# Shaping a minibinder against a CDGSH zinc finger protein

A site built largely from loops poses a mixed chemical problem: exposed backbone groups need hydrogen-bond partners, charges need counterparts, and aromatic rings need cover. The target here, a bacterial iron-binding zinc finger CDGSH type domain-containing protein, presented all three to an 84-residue minibinder.

Target sequence: MENSDTARHYCDDAIEITYDAHRCIHAAECIRGLPAVFDSGRRPWIVPSAASADEIANVIARCPSGALHFKRRDGGPSETPELPTTIVPTPGGPYYVRGLIQLKSADGSSVFEDLRMALCRCGQSHNKPFCDNSHFYAGFDDSGAIPAFKSLTDSKR

Starting binder: MSLLERMKKVAEELSKKYEEKYGLRVEVDHYDGDPVFLMIYLRDGRERFINLPYEEDGSDEEKREMLERLKDIVDRIIEQLENQ

Structure prediction before any mutation:
Amino acid sequence: MENSDTARHYCDDAIEITYDAHRCIHAAECIRGLPAVFDSGRRPWIVPSAASADEIANVIARCPSGALHFKRRDGGPSETPELPTTIVPTPGGPYYVRGLIQLKSADGSSVFEDLRMALCRCGQSHNKPFCDNSHFYAGFDDSGAIPAFKSLTDSKR
Amino acid sequence: MSLLERMKKVAEELSKKYEEKYGLRVEVDHYDGDPVFLMIYLRDGRERFINLPYEEDGSDEEKREMLERLKDIVDRIIEQLENQ
């Protein structure tokens, strides 16, 4: 999953954390969840040894953009996709996508795979198709409400 | 002076210009060297962080465009506050 030119690696014996700042939307789930590990006032800001690998894995799964990932070095469980794949239009913000994701160029020449992505909905990102938080100044106030559609998978409803 | 330090100075200037009237404070920071983000603190306590991908080794024009983008983002937020 890692882009070796842009991601940072933070390792201890139990876990390797990767952080791609170009993908981070500053949702702060990591800092709120494990402030001993993820501390914006510290350099390096990530210290994997400050919590168990299980705690770190749980917090990283809450990162909505896919900026944080991990690899276990202790034989514990790897990241797995949440299924079914979901797309959530957030109020005034990006689409959050969770699942088994392939992001493909229109001509099929490139494919980027991930388990979580935050995709631009406001149209103003300078890192399209990814959100870069430009929605905060774009005048974008769409609620993200979904029209009432009959589900393709719900033959009873 | 590095692009990051220039951005921090612009952020300080914008903070001085707009804090009293709008309660807007602007800072620039980064995690472990890349990329930078623009931190905007609003009067009501909300925080708005925007990624500003930049290349310290970029051309003079690329650096100028980044500084102009920083100013433009703040101006657009001011416009939103005035329209409320």

All structures and binding outcomes below were computed, and none was measured.

In the starting complex, binder Asp29 and the following loop faced a patch including target Tyr10, Arg43 and Trp45. The binder's third strand ran past target His26, Asp132 and Asn133, while its second helix lay against target Tyr137. Each variant was built on and compared with the reference, meaning the best design up to that point.

## The loops and central strands

The variant Asp32→Phe showed a large loss of predicted affinity. In the binder loop, the aspartate had hydrogen-bonded to target Tyr10 and the backbone of Trp45, while its own backbone bonded to target Arg8. The variant could not be placed reliably on the target. A phenyl ring cannot replace a carboxylate as a hydrogen-bond acceptor, which probably contributed.

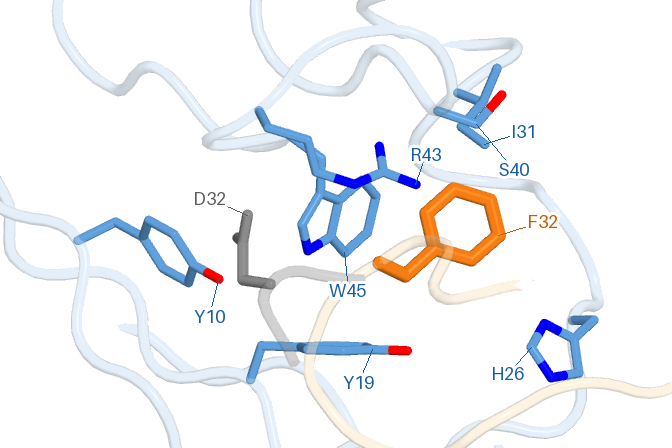
Asp32→Phe is overlaid on the reference pose, with the old side chain gray, the new one orange, and target residues including Tyr10, Arg43 and Trp45 blue. Here and below, any dashes link polar atoms that lie close in one sampled model; the text follows the consensus of the predictions, so the two can differ.

Predicted binding after Asp34→Asn + Phe37→Leu + Ile73→Glu deteriorated sharply. Loop residue Asp34 had only grazed the target, but Phe37 on the second strand had rested against target His26, and Ile73 on the second helix against target Tyr137. No dependable complex emerged. Losing a ring or charging a nonpolar contact could each have been costly.

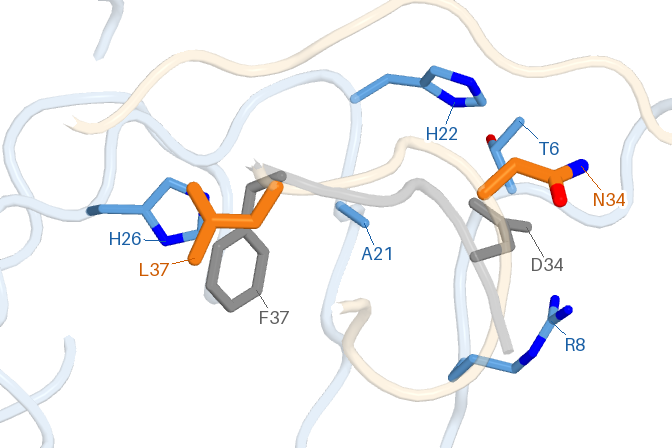
Asp34→Asn and Phe37→Leu appear beside target Arg8, Ala21, His22 and His26.

Tyr31→Asp + Pro53→Ile + Tyr54→Leu, all in loops, was predicted to make the binder less potent. Tyr31 had lain against target Tyr19, Ser40 and Trp45, whereas the small aspartate scarcely reached the surface. Binder Asp29 also lost its salt bridge to target Arg43, although Asp32 formed one instead. Ile53 gained packing against target His22 and Asn127, and position 54 stayed out of contact, so the missing Tyr31 ring was the likeliest cause.

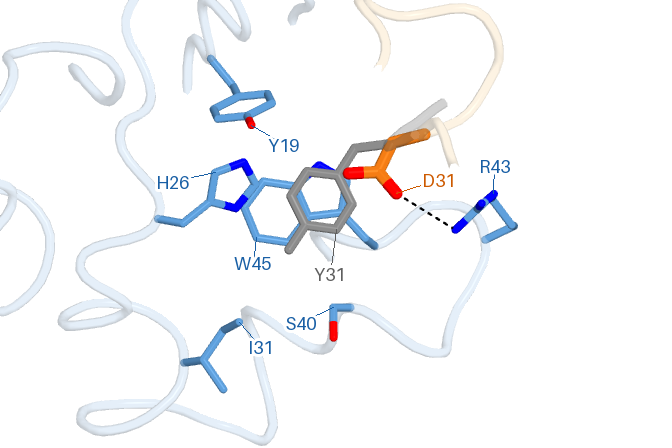
Tyr31→Asp is shown with target Tyr19, Ser40, Arg43 and Trp45.

The variant Pro53→Met gave a gain in predicted affinity and became the reference. Proline had only brushed target His22, but the longer, flexible methionine settled against both His22 and Asn127. Binder Tyr31 also reached target Arg43, while at target His26, binder Met39 and Glu47 replaced Phe37 and Asn51. The benefit may have come from the new packing or from freeing the backbone of proline's constraint.

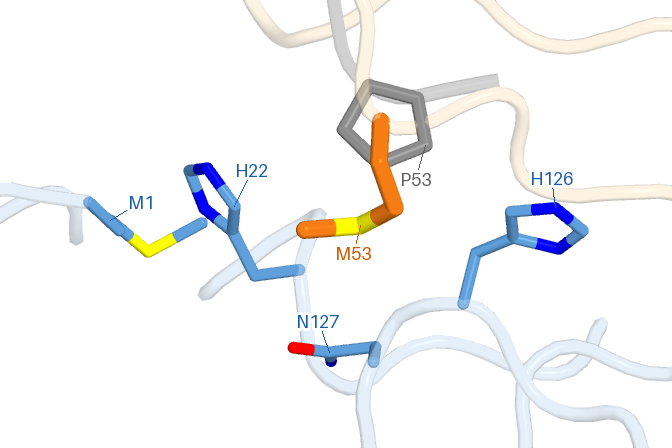
Pro53→Met is shown near target His22, His126 and Asn127.

Modelled binding after Val36→Pro + Arg64→Glu improved, and both edits were carried forward. Neither loop position 36 nor helix position 64 held a lasting target contact before or after. However, binder Phe37 and Asn51 regained target His26 from Met39 and Glu47. Proline may have stiffened the approach to the second strand, but the contacts did not reveal which edit mattered.

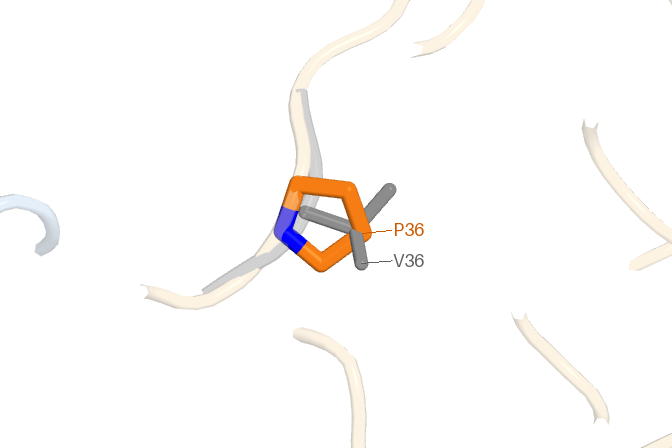
Val36→Pro is shown with no target residue close enough to draw.

Phe37→Trp + Met53→Phe was expected to leave the binder less potent than the reference. Trp37 still met target His26, and Phe53 kept target His22 and Asn127 while exchanging His126 for Asp132. The bulkier rings may have fitted less comfortably, though such similar contacts offered no clear explanation.

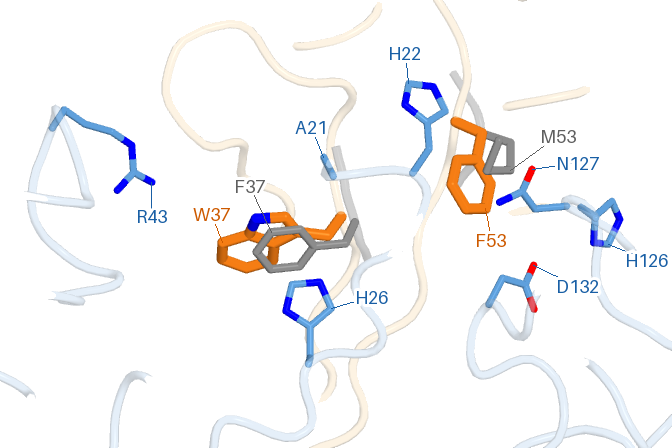
Phe37→Trp and Met53→Phe appear with target His22, His26, His126, Asn127 and Asp132.

## The loop facing target Arg43 and Trp45

The variant His30→Ser left predicted affinity about level and was not retained. This loop residue bonded to target Arg43 through its backbone in both designs, which probably explained why the side chain mattered little.

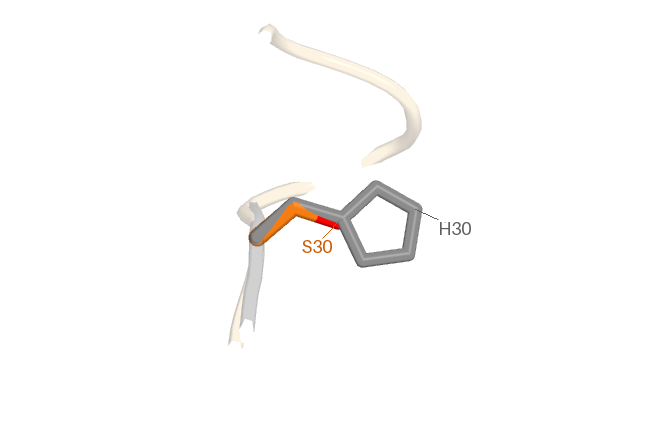
His30→Ser is shown without target residues, none being near enough to draw.

Computed binding after Asp29→Gly + Asp32→Leu + Met53→Leu deteriorated greatly. Glycine removed the first strand's salt bridge to target Arg43. Leu32 left target Tyr10 and lay against Tyr19, Ser40 and Trp45, while binder Tyr31 moved from that patch to target His26. Leu53 kept most of methionine's contacts. Removing both carboxylates seemed to have shifted the loop out of register.

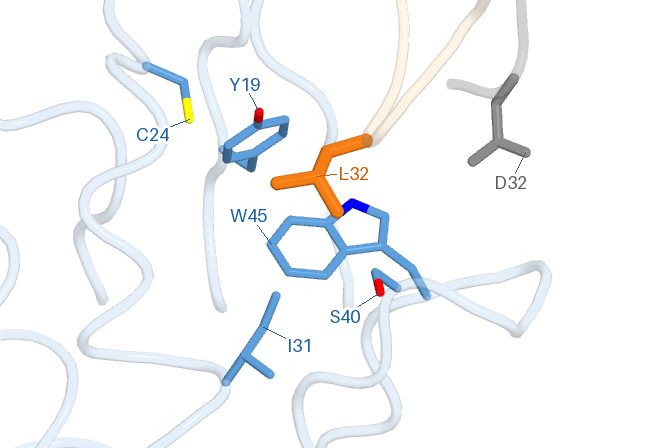
Asp32→Leu appears near target Tyr19, Ser40 and Trp45, with the old binder overlaid on the new pose.

Gly33→Gln + Met53→Thr was predicted to leave the binder about equally potent, so the reference stood. Gln33 kept the loop's backbone bond to target Arg8 and added packing there, whereas the short Thr53 lost steady contact. Either these effects offset each other, or packing at position 53 mattered less than the absence of proline.

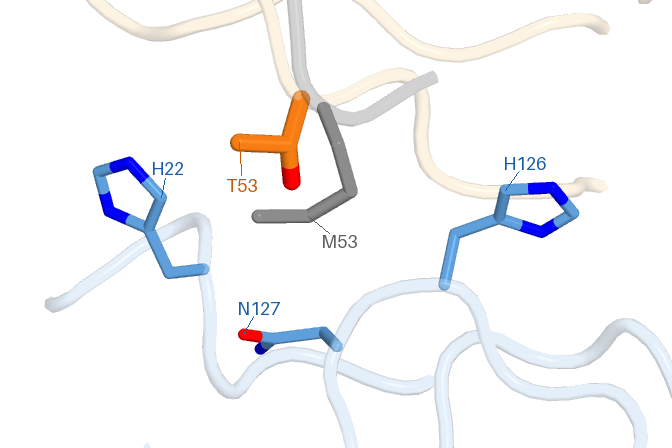
Met53→Thr is shown with target His22, His126 and Asn127.

## The surfaces around target Phe136 and His26

The variant Ile77→Met brought a loss of predicted affinity. On the second helix, methionine kept isoleucine's contact with target Tyr137 and also reached Phe136. However, binder Gln80 lost its packing and hydrogen bond with Tyr137, and binder Met53 lost target His126. The compact, branched isoleucine may have seated the helix better.

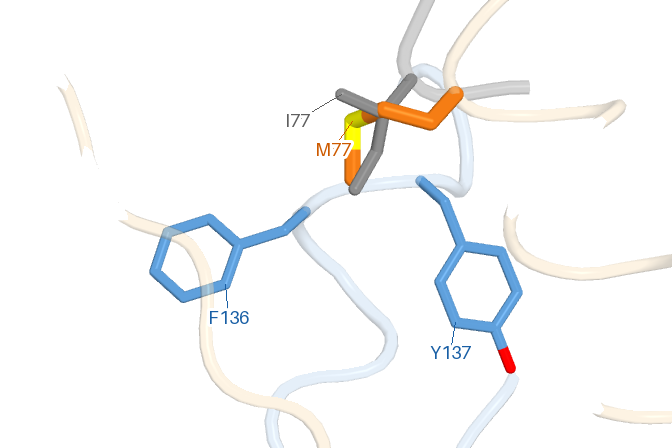
Ile77→Met is shown beside target Phe136 and Tyr137.

Predicted binding after Asp32→Met + Pro35→Ser + Phe37→Thr fell steeply. Met32 traded the aspartate's hydrogen bonds for packing against target Ile31 and Trp45, and Ser35 gave up proline's contact with target His22. Thr37 hydrogen-bonded to target His26, but binder Asp29 and His30 both released target Arg43. The result again suggested a need for aspartate at position 32, although the other edits may have contributed.

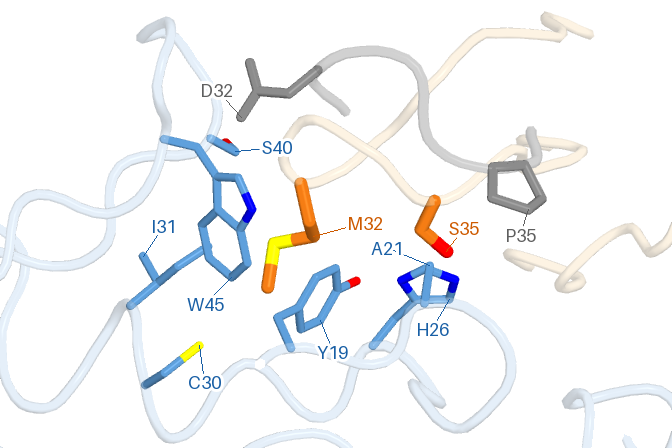
Asp32→Met and Pro35→Ser appear near target Tyr19, Ala21, Ile31 and Trp45, with the old binder overlaid on the new pose.

Arg48→Leu was expected to render the binder less potent. Both side chains on the third strand touched target Phe136, but with leucine, binder Phe37 and Asn51 lost target His26 and Met53 lost target His126. New contacts with target Ile25 and Ala21 apparently did not compensate, suggesting an unfavorable shift of the strand.

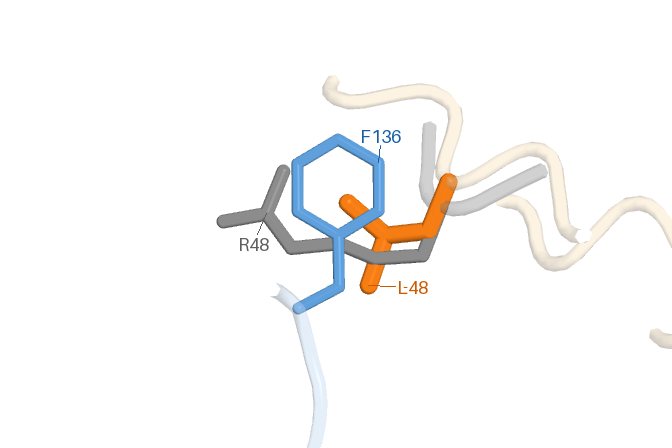
Arg48→Leu is shown beside target Phe136.

## The second helix and neighboring strands

The variant Met66→Lys gave roughly unchanged predicted affinity and was set aside. Neither residue at this helix position engaged the target steadily. Nearby, binder Arg69 gained a hydrogen bond to target Ser134, without evident benefit.

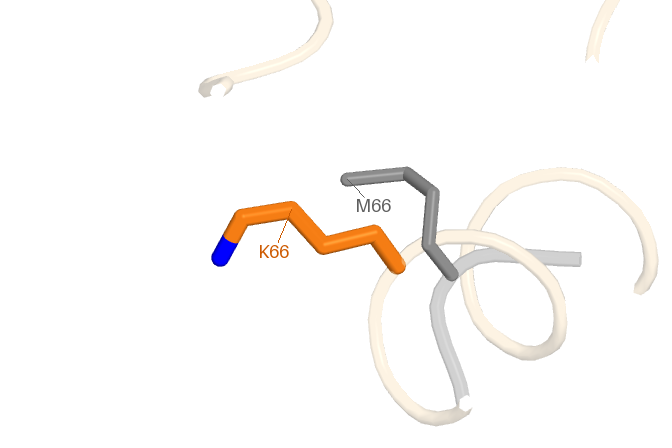
Met66→Lys is shown with no target residue within drawing distance.

Modelled binding after His30→Ser + Asn51→Gln + Met66→Lys improved, and all three edits entered the reference. On the third strand, Gln51 preserved the hydrogen bond to target His26 and the backbone pairing with Asp132. Longer by one methylene, it exchanged a bond to the backbone of target Cys24 for packing against Ala21. Ser30 kept its backbone bond, and Lys66 remained out of contact. Since those two edits had each been neutral alone, glutamine was the likeliest contributor, though it was not tested separately.

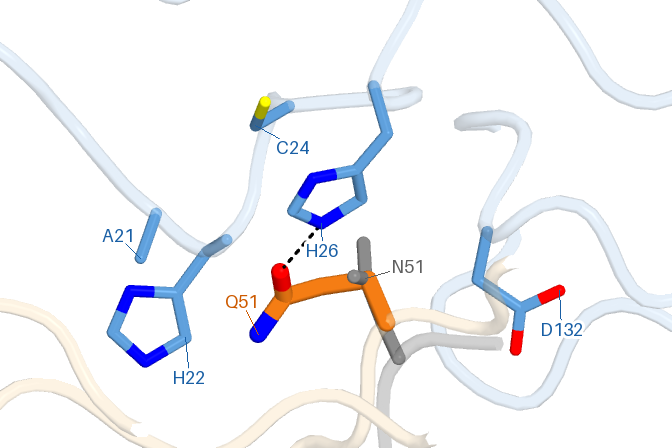
Asn51→Gln is shown among target Ala21, His22, Cys24, His26 and Asp132.

Asp29→His + Arg76→Gln was predicted to make the binder far less potent. Asp29 had paired with target Arg43, while Arg76 on the second helix had lain against target Tyr137 and bonded to its backbone. The variant had no trustworthy placement. Histidine lacks the negative charge and glutamine has less reach than arginine, so both ends of the interface may have suffered.

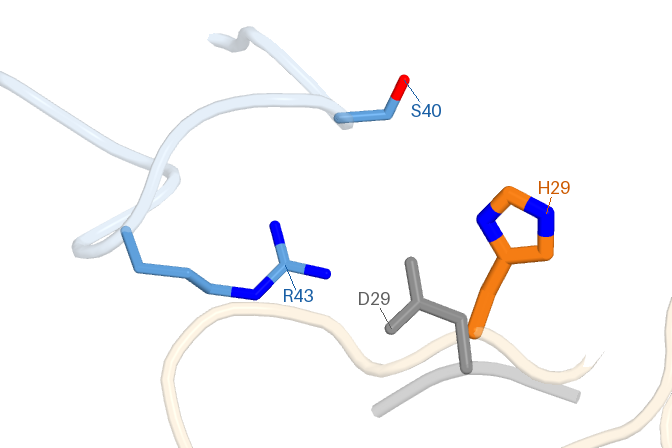
Asp29→His is overlaid on the reference pose near target Ser40 and Arg43.

The variant Glu47→Tyr + Phe49→Tyr showed a large loss of predicted affinity. On the third strand, Glu47 had only skimmed target Phe136, whereas Phe49 had packed against target His26 and bonded through its backbone to Asn133. An added hydroxyl at 49 or a ring at 47 may have been hard to accommodate, but without a reliable complex the cause remained uncertain.

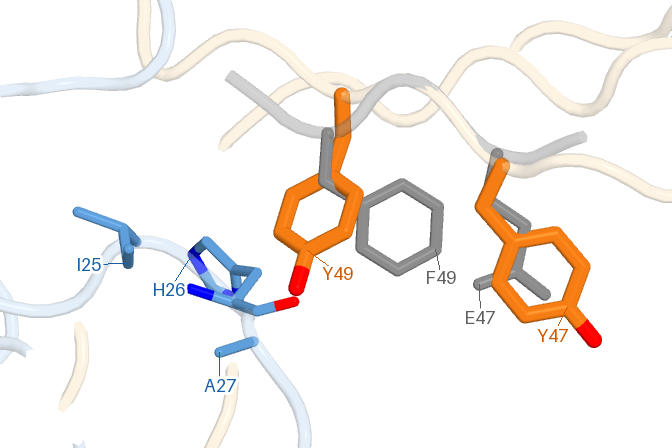
Glu47→Tyr and Phe49→Tyr are overlaid on the reference pose near target Ile25, His26 and Ala27.

## The whole interface

The best design carried His30→Ser + Val36→Pro + Asn51→Gln + Pro53→Met + Arg64→Glu + Met66→Lys. It was predicted to bind far better than the starting binder, and its interface was modelled with confidence.

Final binder: MSLLERMKKVAEELSKKYEEKYGLRVEVDSYDGDPPFLMIYLRDGRERFIQLMYEEDGSDEEKEEKLERLKDIVDRIIEQLENQ

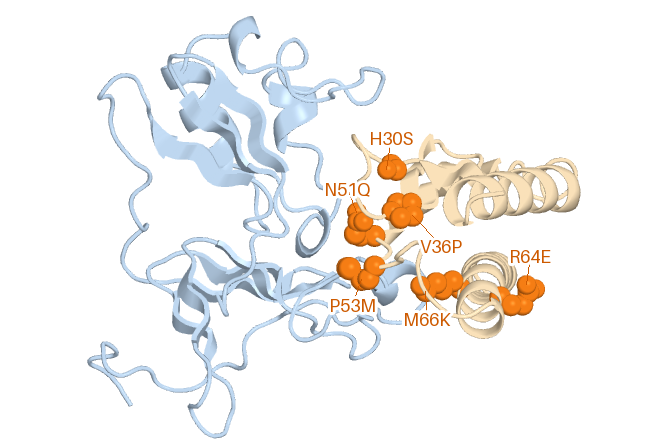
The final complex shows the target in pale blue and the binder in pale orange, with side chains that differ from the start as orange spheres.

The predictions favored an acidic and aromatic arrangement around the binder loop: Asp29 opposite target Arg43, Asp32 bonding to target Tyr10 and the Trp45 backbone, and Tyr31 covering target Tyr19 and Trp45. At the center, they favored Phe37 and Phe49 against target His26, Gln51 bonding to that histidine, and Arg48 beside target Phe136. Flexible Met53 suited target His22 and Asn127, while Pro36 and Glu64 were favored as a pair despite making no steady contact. On the helix, branched nonpolar Ile73 and Ile77 joined long polar Arg69, Arg76 and Gln80 around target Tyr137.

The predictions argued most consistently against a hydrophobic residue at binder position 32, and also against leucine at 48 and methionine at 77. Removing the charge at 29 or the ring at 31, or replacing either central phenylalanine, was disfavored too, though only tested alongside other edits. Positions 30 and 66, whose side chains made no steady target contact, tolerated the polar replacements tried.